# Designing a nanobody against an LprI-like protein

The target is the lysozyme inhibitor LprI-like N-terminal domain-containing protein of *Enterococcus columbae*.

Target sequence: MDLLQAADAEYQQWDQLLNQIYTSLMQLLPTDKAQQLKQEEINWINEKENKANAIYNQQNNGSLNRLEAMNSRISSTKERCYALIQQYM

Starting nanobody, numbered sequentially: QVQLQESGGGLVQAGGSLRLSCAVSGSISNIIAMDWYRQAPGKQRELVASLFRYTVTEYADSVKGRFTITRDNAKNTVYLQMNSLKPEDTAVYYCHAVVQKRGGGSLAKDYWGQGTQVTVSS

Computed backbone of the complex, before any changes:
């Protein structure tokens, strides 16, 4: 398994955990807080992708930029999982 | 290139049922939210039912217990089962989704269907 495949697999695992956290929160929170959290997730996704895209678009192109962008997604997603647990759980 | 297509609307007598479908097509990496809205003539568009990922987050008070939103992830389709329909449910029903496109930097954007008419006669 090459480095990009391994990074993608790790990202998918963190994203699955994040989805489980959101699912639990949506079932526990009042409707107004659940709707607020929905908007926060959408905003956070775009922040995460904007950060990763900036890394991907650096002049030294190639698979290293792709790997570094994926590692940014992994790091952002880990951080989001911990932040949600700390804030709501 | 992401498109939302509603189907299943029509004319039904009060007390009847309809099932609306909304298929999301295109090059999609993730669907974040799927919602149904409705708009009666001369009124503002109102939220009817909302899914966030796979969890129902809201039903309008006027439809609770009568309408059910569900998602078929394998088909990228959301459904609205409408039971015990009333004349006040008459409206154009719109599908709305927040979707991340494949290959487009994966930004989450909202998309709307063209709407499907539901008419409930007394």

All structures and outcomes here are computed, not measured in an assay.

## Candidate 1

What does swapping the nanobody's Leu107 to Met and Ala108 to Thr do?

Prediction: A large loss. In CDR3, Leu107 rested against target Asn46 and the Ala108 backbone hydrogen-bonded to it. The variant has no reliable placement, and either swap could be responsible.

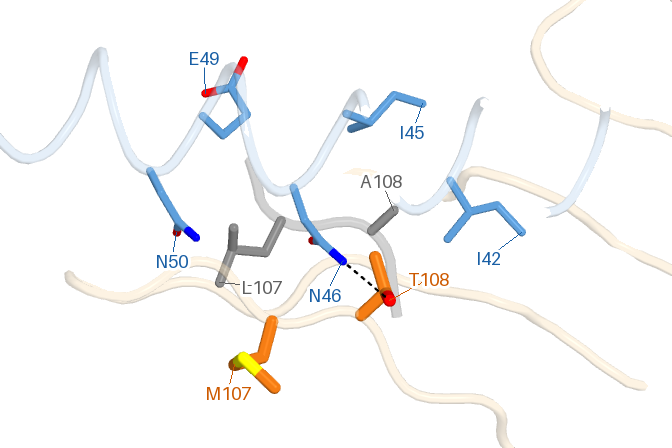
Leu107 to Met and Ala108 to Thr near target Asn46, with old side chains gray, new ones orange and target residues blue. Only one of the repeated predictions is pictured each time, with dashes for its possible hydrogen bonds; only those that persist from model to model count as bonds in the text.

## Candidate 2

What about Ala33 to Ile, Asp35 to Gln, Ser50 to Thr and Thr57 to Gly?

Prediction: The complex is strongly destabilized. Asp35 in CDR1 formed a salt bridge with target Lys38, Ser50 hydrogen-bonded to that lysine, and Thr57 met target Met26 and Gln35. Losing the charge may matter, but with the binding arrangement uncertain, no swap can be singled out.

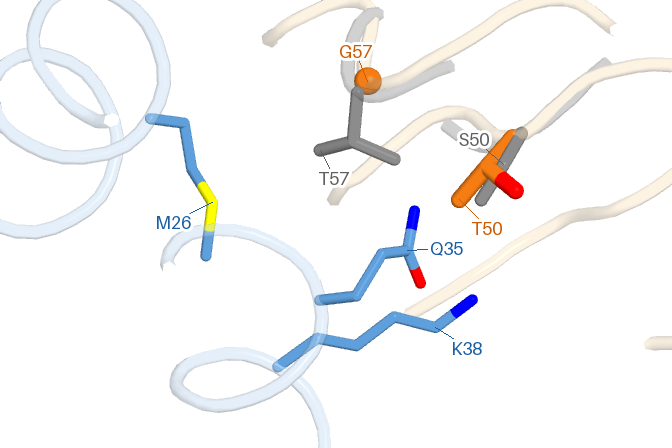
Ser50 to Thr and Thr57 to Gly, overlaid on the earlier pose beside target Met26, Gln35 and Lys38.

## Candidate 3

How do Phe52 to Ile and Thr57 to Val fare in CDR2?

Prediction: A gain, making this the working design. Ile52 keeps target Met26 and Lys38 but leaves Tyr22 and Glu41. Val57 trades a hydrogen bond to target Gln35 for nonpolar contact with Ala34 and Gln35, still touching Met26. The binder's Arg53 adds a salt bridge to target Asp15, which may also contribute.

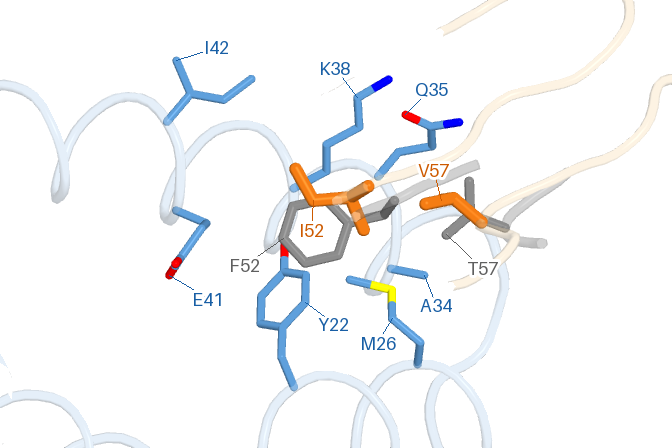
Phe52 to Ile and Thr57 to Val among target Tyr22, Met26, Ala34 and Lys38.

## Candidate 4

What follows from Arg53 to Ala and Ala108 to Asn?

Prediction: A steep loss. Alanine cannot replace Arg53's salt bridges to target Asp15 and Glu41 or its hydrogen bond to Asn19. Asn108 might also disturb the backbone bond to target Asn46. The model finds no dependable fit.

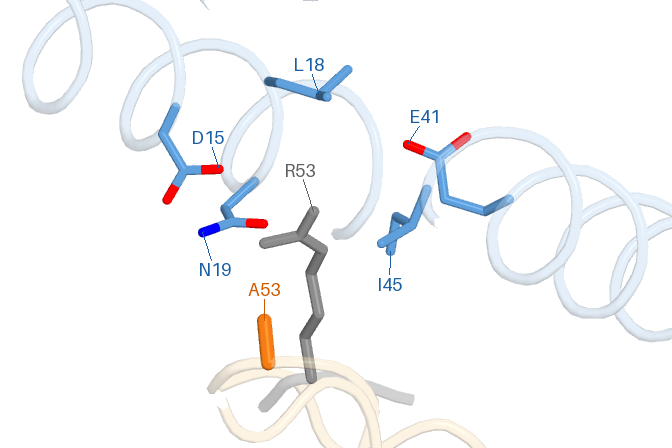
Arg53 to Ala near target Asp15, Asn19 and Glu41.

## Candidate 5

What if Arg53 goes to Glu, Gly105 to Asp, Leu107 to Phe and Ala108 to Arg?

Prediction: These swaps greatly destabilize the complex, leaving its geometry unresolved. Glu53 would face the acidic target residues that paired with arginine. The other swaps alter the CDR3 stretch holding target Asn46 and Asn53, so repulsion is only one possible cause.

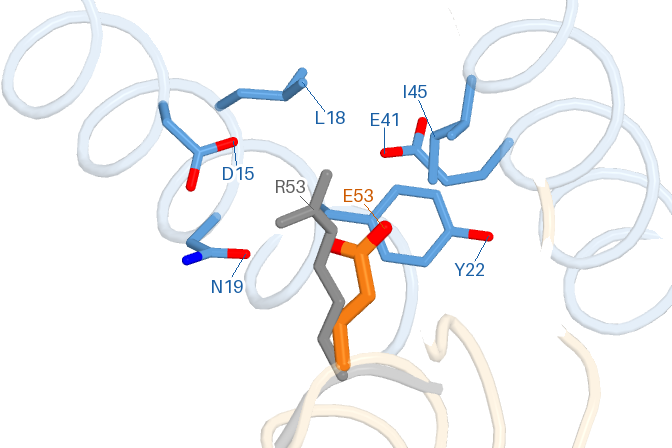
Arg53 to Glu, overlaid on the earlier pose near target Asp15 and Glu41.

## Candidate 6

What comes of Ala33 to Pro and Leu107 to Trp?

Prediction: A large loss, with no trustworthy placement. Ala33 only grazed target Lys38 and Ile42, but proline could distort CDR1. Tryptophan may also be too bulky for leucine's place against target Asn46.

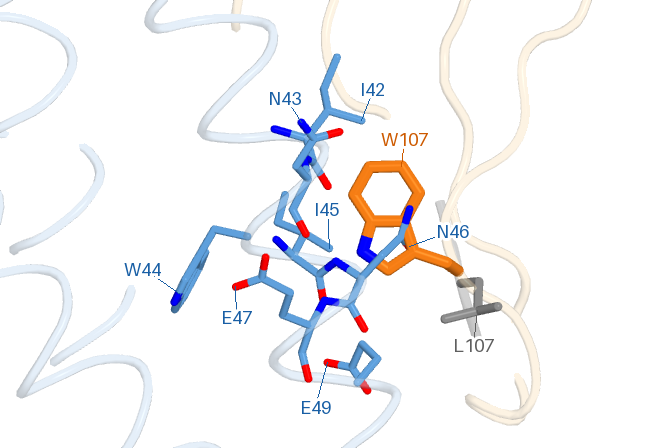
Leu107 to Trp, overlaid on the earlier pose near target Ile42, Asn46 and Glu49.

## Candidate 7

What does Ser106 to Asn do alone?

Prediction: It stabilizes the complex and joins the working design. Serine scarcely reached target Glu49, whereas asparagine lies against it. The longer polar side chain probably bridges the gap while suiting a charged neighbor.

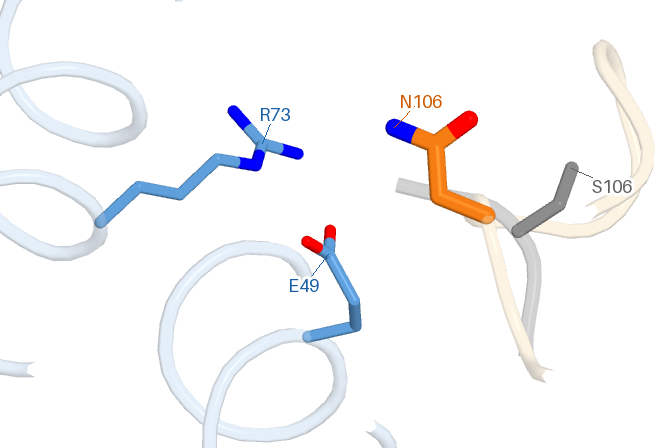
Ser106 to Asn beside target Glu49 and Arg73.

## Candidate 8

And Asp35 to Asn?

Prediction: This single swap brings a large loss. Asparagine has nearly aspartate's shape but cannot form the salt bridge with target Lys38, and the nanobody no longer settles convincingly. The negative charge therefore appears central.

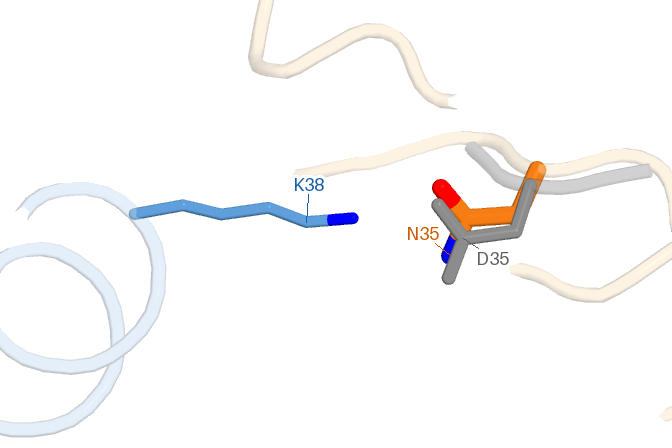
Asp35 to Asn, overlaid on the earlier pose beside target Lys38.

## Candidate 9

How do Asp35 to Gly, Ser50 to Lys, Tyr54 to Phe and Gly105 to Arg fare?

Prediction: The complex is sharply destabilized and its arrangement unclear. Target Lys38 loses its acidic partner, while its hydrogen-bonding partner Ser50 becomes a like charge. Arg105 might also disturb the backbone bond to target Asn53.

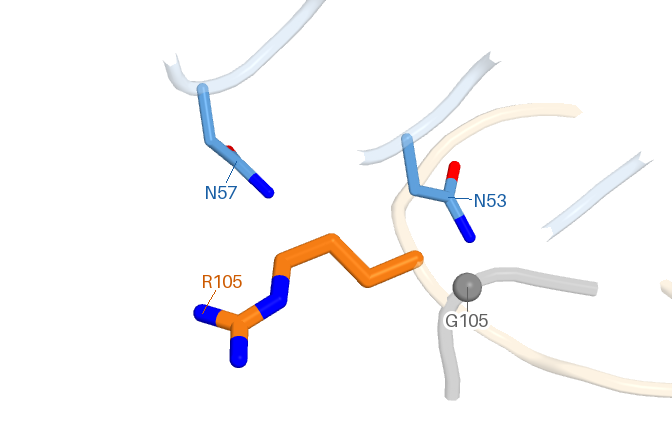
Gly105 to Arg near target Asn53 and Asn57.

## Candidate 10

What happens with Ala108 to Gly?

Prediction: Another large loss, with no credible fit. Glycine could still make the backbone hydrogen bond to target Asn46, so contacts alone do not explain this. Added flexibility may loosen the loop that presents the bond.

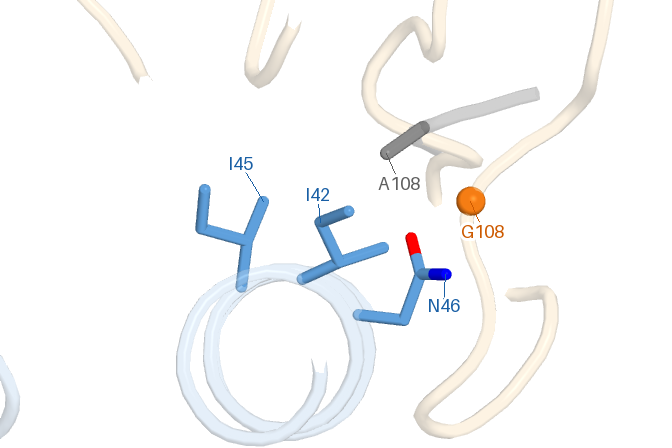
Ala108 to Gly, overlaid on the earlier pose near target Ile42, Ile45 and Asn46.

## Candidate 11

What about Arg53 to Leu, Tyr54 to Glu, Val57 to Pro and Glu58 to Gln?

Prediction: They destabilize the complex. Leu53 touches target Asn19 and Tyr22 but forfeits arginine's salt bridges, and neither Glu54 nor Pro57 makes lasting contact. Gln58 hydrogen-bonds to target Gln35 and the Met26 backbone, apparently too little compensation.

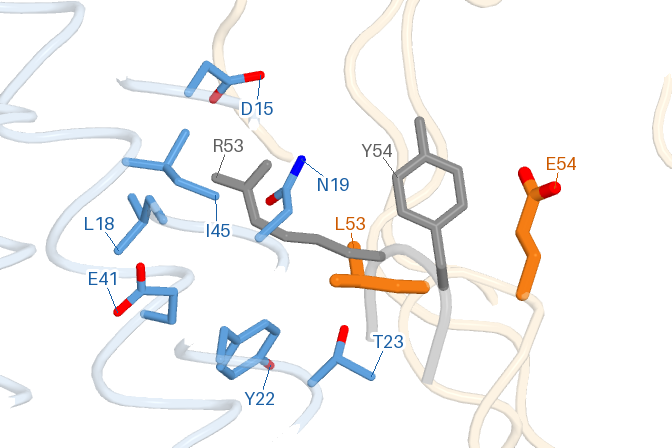
Arg53 to Leu and Tyr54 to Glu near target Asp15, Asn19 and Tyr22.

## Candidate 12

What do Ile52 to Phe and Glu58 to Ile do?

Prediction: No appreciable change, so the working design stays. Phe52 meets target Lys38 and Glu41, as isoleucine now does. Ile58 exchanges contact with target Thr31 and a hydrogen bond to Gln35 for packing against Met26, Ala34 and Lys38. The trade seems even.

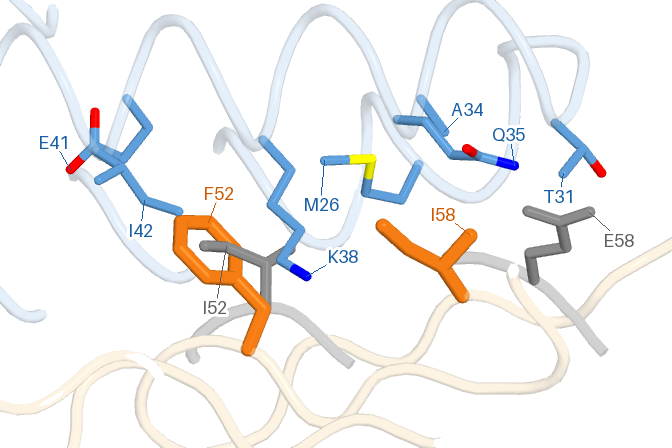
Ile52 to Phe and Glu58 to Ile near target Met26, Ala34, Lys38 and Glu41.

## Candidate 13

What follows from Val98 to Leu and Asn106 to Gly?

Prediction: A heavy loss, leaving the placement in doubt. Glycine removes the side chain that reached target Glu49 and may slacken CDR3. Leucine could also fit target Ile42 differently from valine.

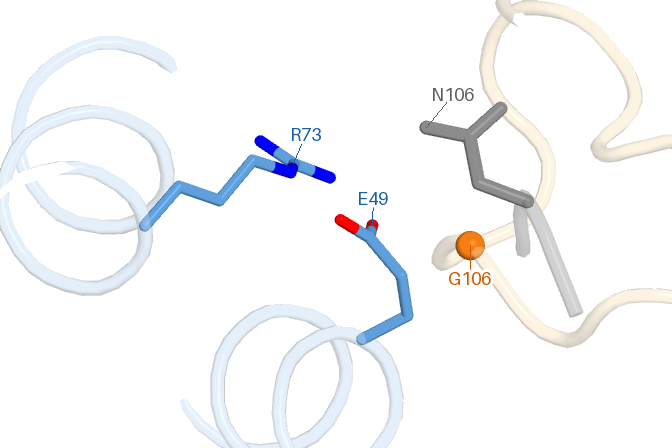
Asn106 to Gly near target Glu49 and Arg73.

## Candidate 14

How do Val56 to Pro and Val57 to Thr fare?

Prediction: They strongly destabilize the complex. Val56 only brushed target Met26, while Val57 lay against Met26, Ala34 and Gln35. A stiffer backbone beside a more polar side chain may not suit this arrangement of CDR2, but the model is too uncertain to show why.

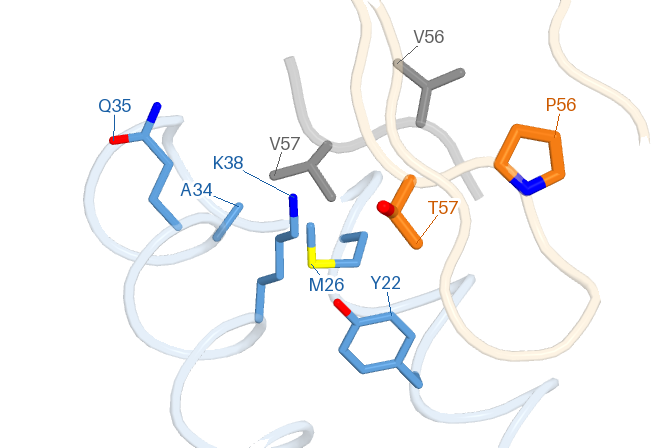
Val56 to Pro and Val57 to Thr near target Met26, Ala34 and Gln35.

## Candidate 15

What if Ile52 goes to Phe, Val56 to Pro, Glu58 to Ile and Val98 to Tyr?

Prediction: A gain, and all these swaps enter the working design. The nanobody shifts, setting Phe52 against target Tyr22, Thr23, Met26 and Glu41, and Ile58 against Ala34 and Gln35. The Pro56 backbone hydrogen-bonds to target Gln27, while Tyr98 keeps Ile42 and bonds to Gln39.

Phe52 with Ile58 was neutral before, so adding Pro56, Tyr98 or both appears to make the difference, despite Arg53 losing its bridge to target Glu41.

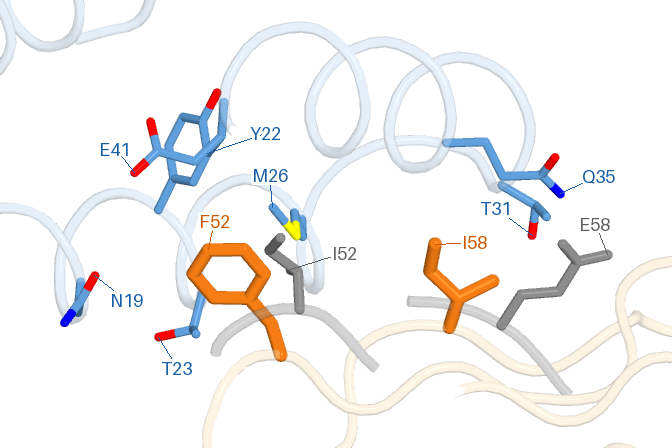
Ile52 to Phe and Glu58 to Ile among target Tyr22, Thr23, Met26 and Gln35.

## Candidate 16

What comes of Thr55 to Ile, Pro56 to Thr, Val57 to Leu and Ile58 to Gly?

Prediction: A loss. Ile55 spreads across target Tyr22, Thr23 and Met26, and Leu57 reaches Ala34 and Lys38. However, Thr56 drops the bond to target Gln27, Gly58 loses touch with the target, and Arg53 parts from target Asp15. These losses probably outweigh the new packing.

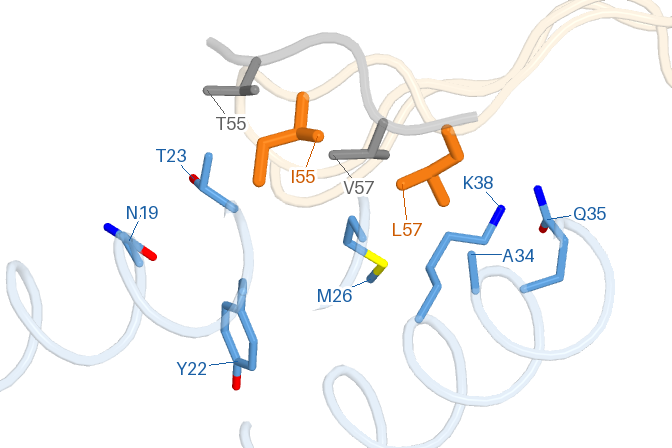
Thr55 to Ile and Val57 to Leu near target Tyr22, Thr23, Met26 and Lys38.

## Candidate 17

What about Ala33 to Thr, Val57 to Thr and Lys109 to Glu?

Prediction: The complex is stabilized, giving a new working design. Thr33 and Ile58 now lean on target Lys38, and framework Asp61 hydrogen-bonds to target Thr31. Thr57 keeps only target Met26, and position 109 makes no sustained contact before or after.

No swap can take sole credit. Pro56 with Thr57 fared badly in candidate 14, so their effect evidently depends on the surrounding residues.

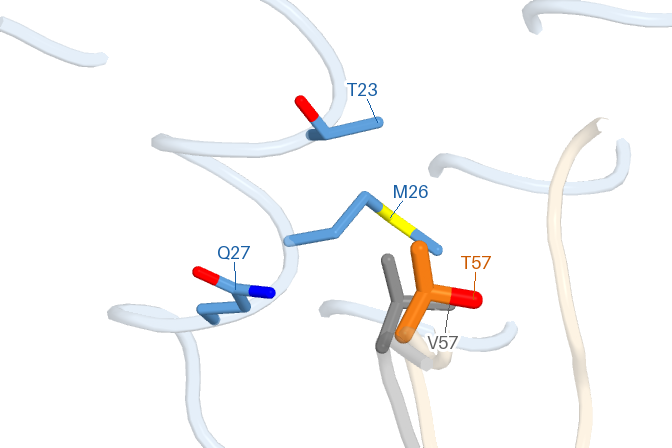
Val57 to Thr beside target Thr23, Met26 and Gln27.

## Candidate 18

What do Asp35 to Pro, Arg53 to Phe and Ile58 to Val do?

Prediction: A large loss, with no well-defined complex. Removing the salt bridge to target Lys38 is the likeliest cause, given candidate 8. Phe53 also replaces the arginine beside target Asn19, and Val58 shortens the side chain spanning target Met26, Ala34, Gln35 and Lys38.

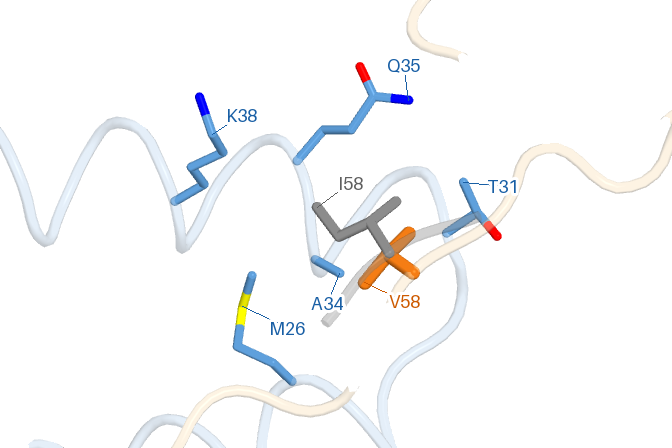
Ile58 to Val, overlaid on the earlier pose near target Met26, Ala34, Gln35 and Lys38.

## What this target wants

Candidate 17 is the best design, with a large predicted gain over the start. It carries Thr33, Pro56, Ile58, Tyr98, Asn106 and Glu109, while Phe52 and Thr57 have returned to their starting identities.

Final sequence: QVQLQESGGGLVQAGGSLRLSCAVSGSISNIITMDWYRQAPGKQRELVASLFRYTPTIYADSVKGRFTITRDNAKNTVYLQMNSLKPEDTAVYYCHAYVQKRGGGNLAEDYWGQGTQVTVSS

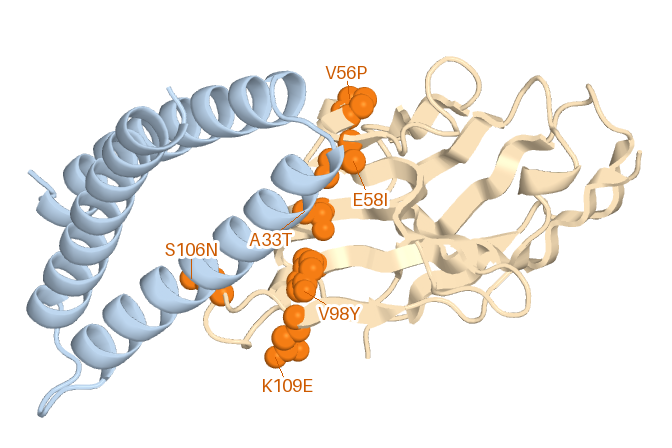
The final complex, with the target pale blue, the nanobody pale orange and side chains that differ from the start as orange spheres.

The predictions favor a negative charge at binder position 35 facing target Lys38, with Thr33, Ser50 and Ile58 packed around that lysine. In CDR2, they favor aromatic Phe52 against target Asn19, Tyr22 and Thr23, nonpolar Ile58 across Met26, Ala34 and Gln35, and a backbone bond from Pro56 to Gln27. These choices worked in combination. Arg53 seems worth keeping beside target Asn19, although its salt bridges are gone by the end and it was never swapped alone.

In CDR3, the predictions favor Tyr98 against target Ile42, polar Asn106 at Glu49 and Leu107 at Asn46, with backbone bonds from small Gly105 and Ala108 to target Asn53 and Asn46.

The clearest things to avoid are neutralizing Asp35 and putting glycine at position 108. Every candidate that replaced Gly105 or Leu107 also gave a large predicted loss, though always alongside other swaps.